A tryptophan, set on a strand among the loops of the binding site, is a landmark of this target, the flagellar assembly factor FliW from Nitrospirales. The binder is an 83-residue minibinder with three helices. Every structure and binding change here is computed by modelling each variant, and none is measured.

Target sequence: MVRSEHMMTIQTGRFGEIEVSEKTLLMFPSGLVGFPAVQEFVVLDVAEDCQYQWFQAIKEPDLAFVIIDIHLLDKNFQAEVSDEGLAELEITPSDPVLILAVVTIPAGEPDQATANLRAPLVVNLRTRKGKQLILHESIPLRFPLMRDEETAQQVAVIENETASV

Starting binder: SLTPLEKQMIDLAILEFLRVVREMRKNGDSLEVVKNRFIRIYRNALKAMKKYSSEEEFREFKRVLKEIIQAFAENLGIEIEVN

At the start, the binder's first helix lies across that tryptophan, W54, and the target's F15, V46, Y52, I105, P110 and M146. Its second helix meets the target's acidic E48 and D49. Each step makes its swaps on the best design so far and is compared with it.

## Step 1

Problem: Briefly, what do L12->I and N75->A do to predicted binding?

Solution: They improve it, and both are kept. On the first helix, I12 holds leucine's hydrophobic contacts with the target's V46, Y52 and W54 but gives up I105. Position 75, on the third helix, makes no lasting contact before or after. Alanine may favor the helix, but the contacts do not explain the gain, and neither swap can be credited alone.

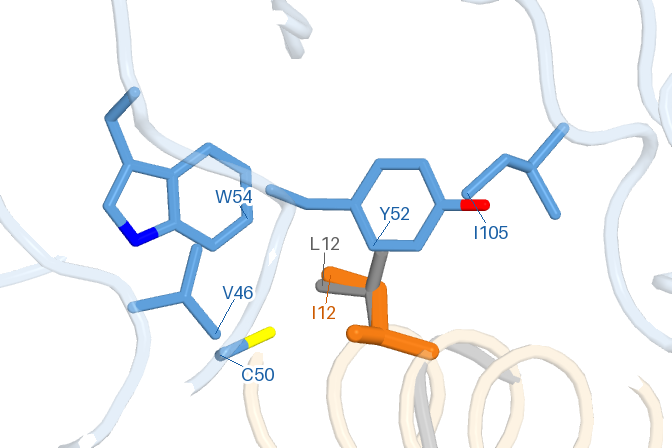
L12->I near the target's V46, Y52, W54 and I105, with the old binder overlaid on the new pose, the old side chain gray, the new one orange and target residues blue. The close-ups each come from a single predicted structure, whose polar contacts are dashed; some don't hold up in repeat predictions, and the text doesn't count them.

## Step 2

Problem: Is the predicted effect of Q8->Y on affinity enhancing, neutral or detrimental?

Solution: Detrimental, so Q8 stays. This first-helix glutamine hydrogen-bonds to the target's R14 and rests against W54. Tyrosine does both and also leans on R14, so no lost contact accounts for the result. A rigid ring may simply fit less comfortably than a slim, flexible amide.

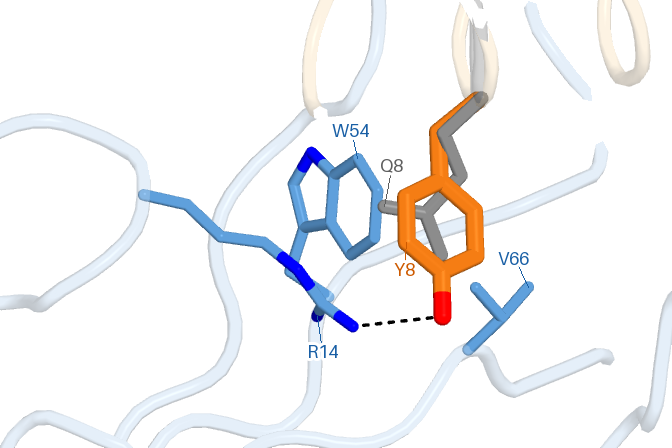
Q8->Y beside the target's R14 and W54.

## Step 3

Problem: Is L15->F with R19->K predicted to gain affinity?

Solution: No, predicted affinity falls sharply, and both are dropped. L15, midway along the first helix, fills a hydrophobic pocket lined by the target's Y52, I105, P110, A113 and M146. One turn on, R19 hydrogen-bonds to the target's Q51. The variant cannot be placed reliably, so its new contacts are unknown. Phenylalanine may overfill the pocket, though the lysine could share the blame.

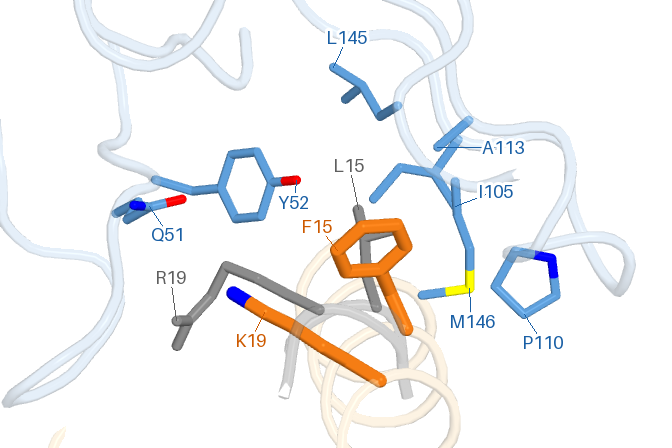
L15->F and R19->K with the target's Q51, Y52, I105, P110 and M146.

## Step 4

Problem: What is the expected effect of E74->K on binding?

Solution: It is expected to enhance binding, and K74 is kept. The third-helix glutamate has no consistent partner, whereas lysine forms a salt bridge with the target's E161. Reversing the charge plausibly turns repulsion from this acidic stretch into attraction.

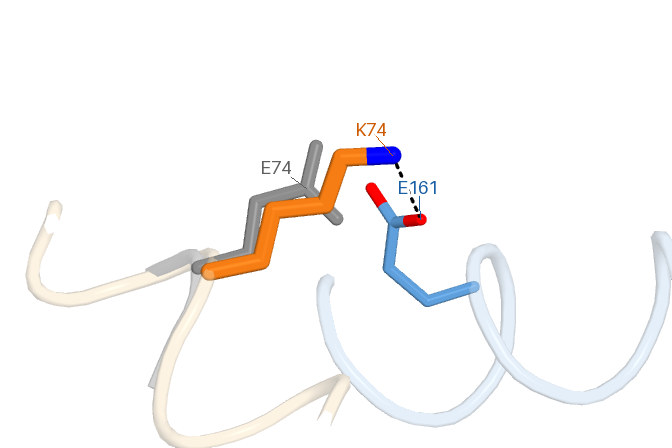
E74->K beside the target's E161.

## Step 5

Problem: Is R22->Y a help, a hindrance or neither for predicted binding?

Solution: A large hindrance, so R22 stays. From the first helix, arginine hydrogen-bonds to the backbone of the target's L145 and touches M146. Tyrosine meets D148 instead. The binder's R19 also loses its packing against Q51, and its R40 loses the salt bridge to D49. Trading a flexible, positive side chain for a ring near an acidic loop seems to unsettle the wider interface.

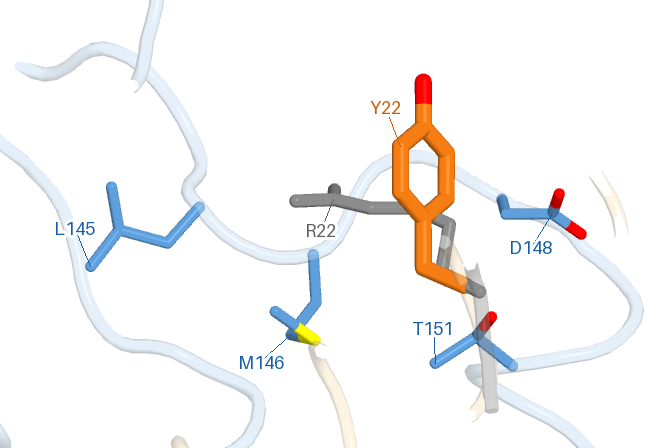
R22->Y among the target's L145, M146 and D148.

## Step 6

Problem: In short, how do L5->H and L18->Y affect predicted binding?

Solution: They improve it, and both carry forward. Near the start of the first helix, H5 keeps leucine's contacts with the target's R14 and F15 and adds a hydrogen bond to the R14 backbone. Y18 still touches the target's M146, T151 and V155, trades Q154 for D148, and hydrogen-bonds to the backbone of R147 and D148. The binder's L15, V21 and I68 also pick up L145, T151 and T162, respectively.

Both new rings combine packing with hydrogen bonding, and either could be responsible. The binder's R22 loses its bond to L145, which suggests that this bond alone does not explain step 5.

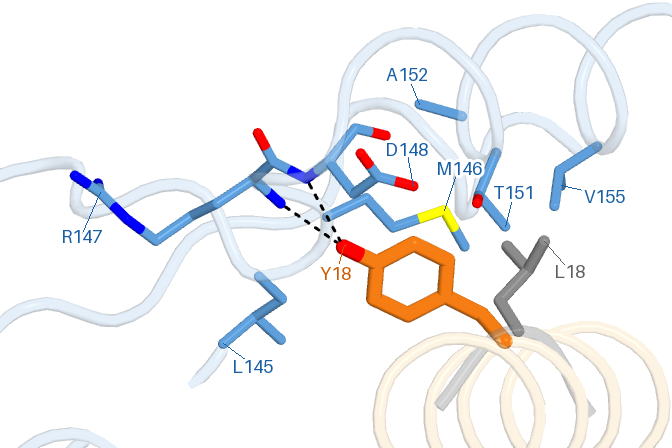
L18->Y among the target's M146, R147, D148, T151 and V155.

## Step 7

Problem: How would you classify the predicted effect of I12->L with Y18->A: enhancing, neutral or detrimental?

Solution: About neutral, and the best design so far stands. L12 regains the target's I105. A18 touches only M146, giving up tyrosine's hydrogen bonds and wider packing, and the binder's E67 leaves the target's V165. Either the swaps offset each other or Y18 contributes less than its contacts suggest.

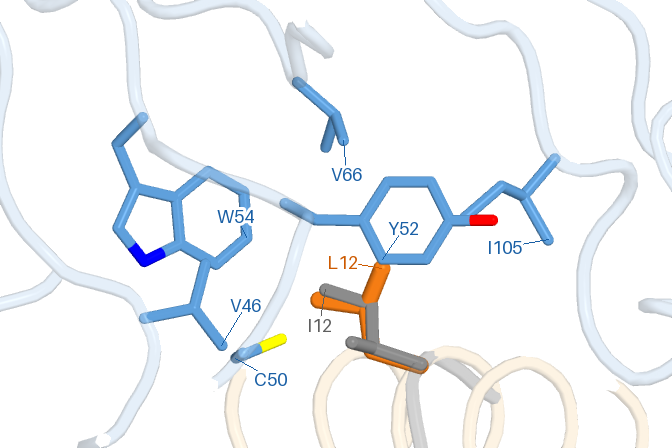
I12->L among the target's V46, Y52, W54 and I105.

## Step 8

Problem: Is E16->F a predicted gain-of-affinity swap?

Solution: No, it greatly reduces predicted affinity and is discarded. On the first helix, E16 lies against the target's C50 and Y52, while phenylalanine touches C50 and Q51. The binder's L15 loses P110, and Y18 loses its backbone hydrogen bonds. New contacts, from the binder's Y18 to D111 and R19 to the L72 backbone, do not compensate. The bulky ring probably nudges the helix out of its seat.

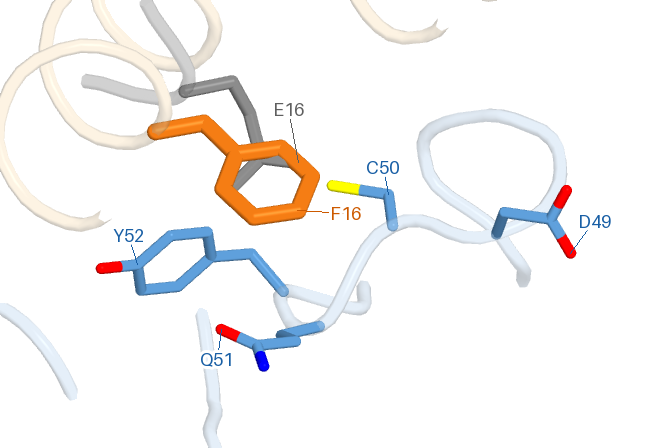
E16->F beside the target's C50, Q51 and Y52.

## Step 9

Problem: What should we expect for binding from Y18->F with the binder's Y52->Q?

Solution: It is expected to diminish greatly, and neither swap is kept. The binder settles in a different position. F18 now meets the target's F15, V46 and W54, while position 52, on the second helix, leaves the target's F15 and only grazes R147 and D148. The binder's H5 loses F15, and L15 loses L145 and M146. Since alanine at 18 is tolerated in step 7, the missing hydroxyl alone is an unlikely explanation. Losing a hydrophobic contact at 52 may matter.

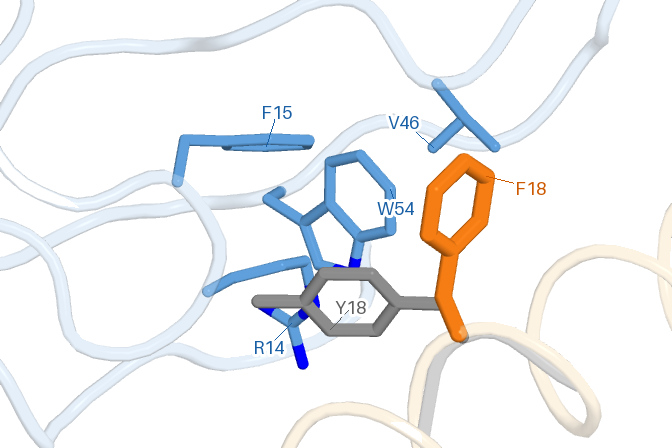
Y18->F near the target's F15, V46 and W54, with the old binder overlaid on the new pose.

## Step 10

Problem: What is your verdict on N44->W for predicted binding: help, hindrance or neither?

Solution: A hindrance, so N44 stays. This second-helix asparagine hydrogen-bonds to the backbone of the target's E48. Tryptophan instead lies against V46, A47 and C50, and the binder's K47 loses its salt bridge to E48. The binder's M9 gains the target's W54, but Q8 loses it and I12 loses Y52. A small polar side chain appears to suit this acidic loop better.

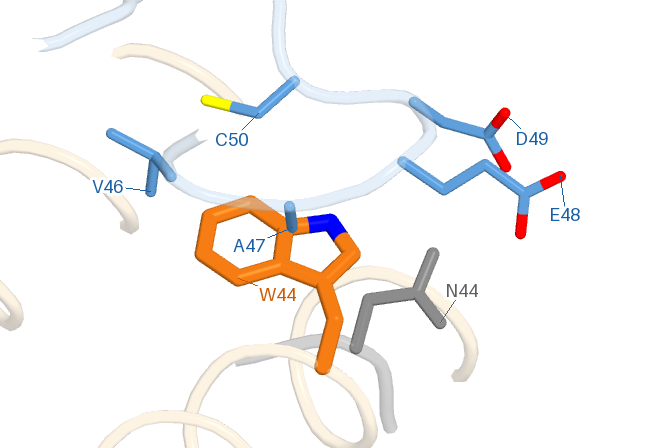
N44->W along the target's V46, A47, E48 and C50.

## Step 11

Problem: Briefly, what happens to predicted binding with I12->L and R19->E?

Solution: It is severely impaired, and both are dropped. The binder shifts, putting L12 in the pocket that L15 normally fills. E19 forms a salt bridge with the target's R14 in place of arginine's bond to Q51, and the binder's H5 and M9 lose their hold on R14, F15 and V46. Leucine at 12 is tolerated earlier, so the charge reversal is the likelier cause.

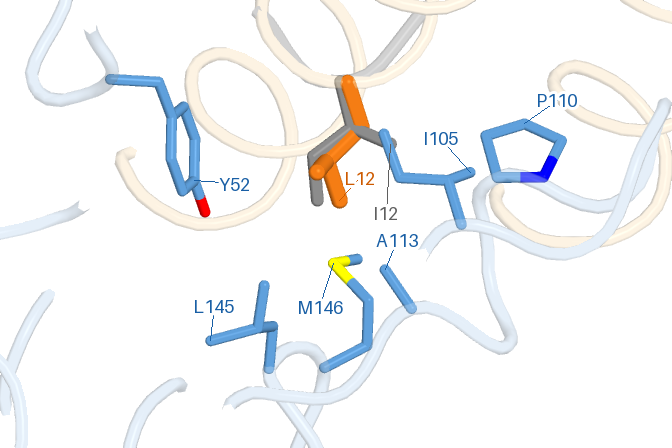
I12->L among the target's Y52, I105, P110 and M146, with the old binder overlaid on the new pose.

## Step 12

Problem: Are L15->Q and E67->W together enhancing, neutral or detrimental for predicted affinity?

Solution: Strongly detrimental, and neither is kept. The model finds no trustworthy placement. L15 had filled the hydrophobic pocket, and E67, on the third helix, had touched the target's V165. Burying a polar amide is probably costly, though the tryptophan's part cannot be separated.

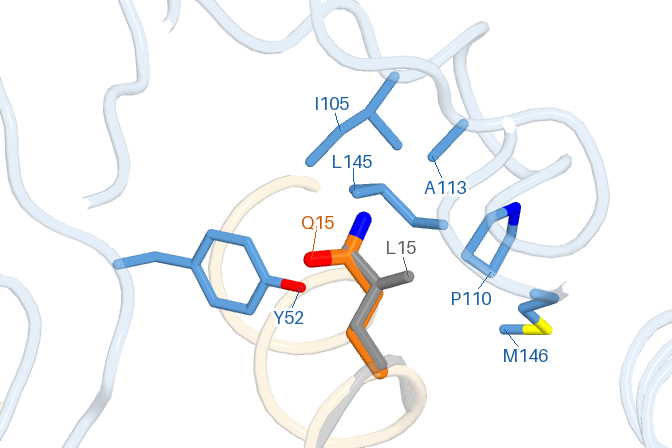
L15->Q near the target's Y52, I105, P110 and M146, with the variant overlaid on the earlier pose.

## Step 13

Problem: Does M9->Q with L15->M bring a predicted gain in affinity?

Solution: No, predicted affinity drops steeply, and both are discarded. Again the binder's position is uncertain. M9, on the first helix, had rested against the target's V46, a nonpolar contact less suited to glutamine. Methionine at 15 is still hydrophobic but lacks leucine's branched shape. Either change could be the cause.

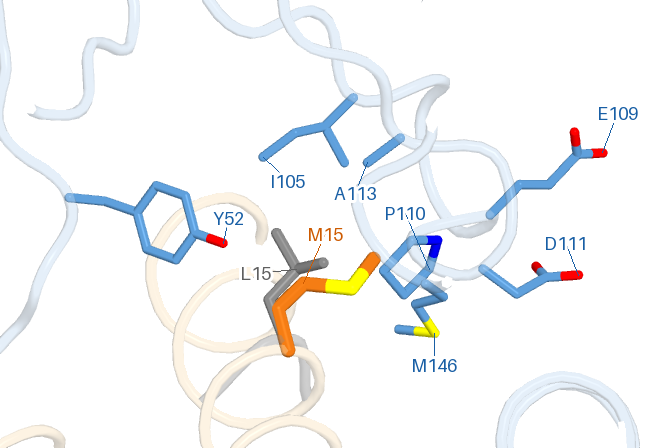
L15->M near the target's Y52, I105, P110 and M146, with the variant overlaid on the earlier pose.

## Step 14

Problem: What effect on binding is expected from the binder's Y52->V with E67->P?

Solution: Essentially none, and the best design so far is unchanged. V52 still touches the target's F15, P67 still touches V165, and the binder's E16 gains a hydrogen bond to the Q51 backbone. A smaller hydrophobic side chain seems sufficient at 52, and proline is tolerated at 67 despite its tendency to disrupt helices.

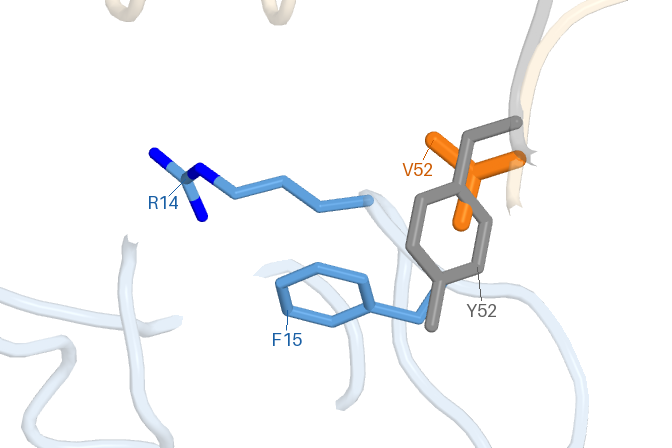
The binder's Y52->V beside the target's R14 and F15.

## Step 15

Problem: Do R25->K and A71->K help predicted binding, hinder it or neither?

Solution: Neither, really, so they are not kept. On the first helix, K25 preserves arginine's salt bridge to the target's D148 and hydrogen bond to T151, and adds a bridge to E150. On the third, K71 keeps alanine's contact with I158 and hydrogen-bonds to T162 and the E161 backbone, while the binder's E67 loses V165. Such exposed polar contacts may gain little over contact with water.

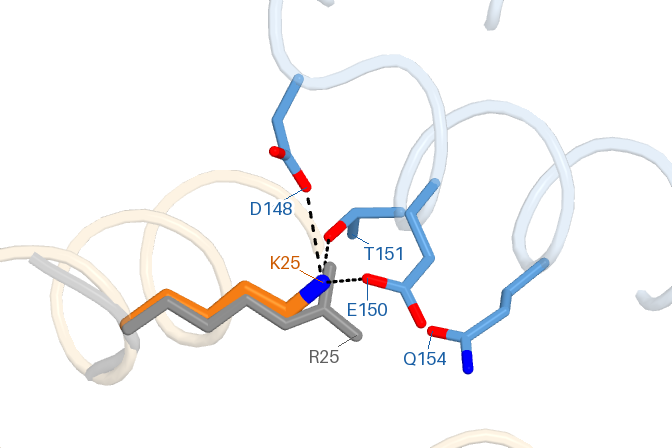
R25->K beside the target's D148, E150 and T151.

## Step 16

Problem: In brief, how does predicted binding respond to H5->Q with Y18->I?

Solution: It is impaired, and both are dropped. Q5 still touches the target's R14 but loses F15 and the backbone hydrogen bond. I18 keeps only M146 and V155. The binder's L15 loses M146 and E67 loses V165, although E16 and R22 gain bonds to the backbone of Q51 and L145. Given step 7, losing H5 may matter more, but neither swap is tested alone.

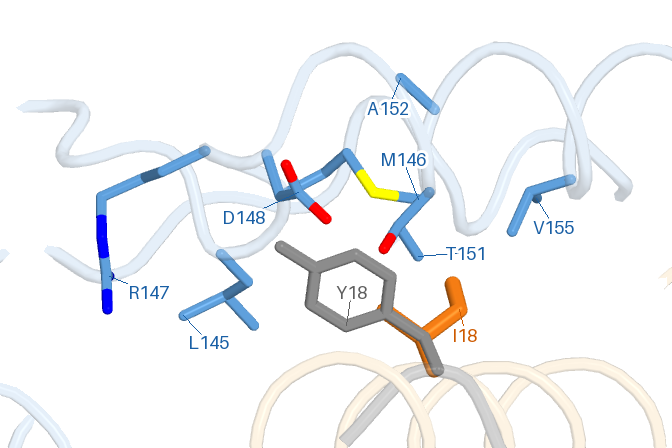
Y18->I among the target's M146, R147, D148 and V155.

## Step 17

Problem: Would you class Q8->L with L15->N as enhancing, neutral or detrimental for predicted affinity?

Solution: Strongly detrimental, and neither is kept. No dependable bound arrangement emerges. Leucine cannot make Q8's side-chain hydrogen bond to the target's R14, and asparagine is short and polar for the pocket around L15. Both changes plausibly hurt.

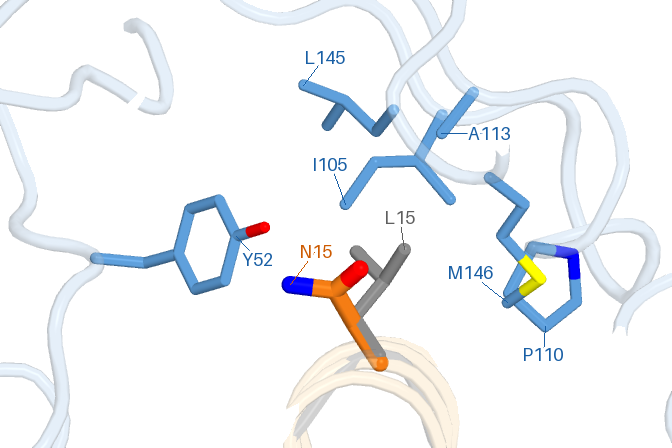
L15->N near the target's Y52, I105, P110 and M146, with the variant overlaid on the earlier pose.

## The resulting design

The best design overall comes from step 6 and carries L5->H, L12->I, L18->Y, E74->K and N75->A. It has a confidently modelled interface and is predicted to bind far better than the start. K74's salt bridge to the target's E161 is not a steady feature of this final model, so its benefit may partly reflect general charge attraction.

Final binder: SLTPHEKQMIDIAILEFYRVVREMRKNGDSLEVVKNRFIRIYRNALKAMKKYSSEEEFREFKRVLKEIIQAFAKALGIEIEVN

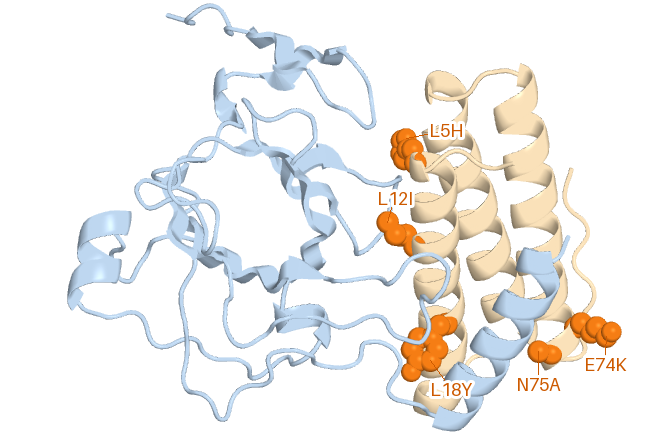
The whole final complex, with the target pale blue, the binder pale orange and the side chains that differ from the start as orange spheres.

## What FliW wants from a binder

The predictions favor a first helix with a hydrophobic center: M9 and isoleucine or leucine at 12 against the target's V46, Y52 and W54, and L15 in the pocket around I105, P110 and M146. Every variant replacing L15 loses a reliable placement, although each also carries another swap.

Around that center, they favor H5 and Q8 by the target's R14, E16 by C50, and N44 by E48. Positive side chains suit the largely acidic rim, with arginine at 19 and 22, lysine at 74, and either at 25. The binder's R40 and K47 also pair with acidic residues but are never varied. Tyrosine at 18 reaches the backbone of the target's R147 and D148, without proving essential, and the binder's position 52 accepts tyrosine or valine against F15.

The predictions argue against large aromatic rings at 8, 16, 22 and 44 and, less certainly, against a negative charge at 19 or a polar side chain at 15 or 52. Added contacts seem to help only when the first helix stays in its seat.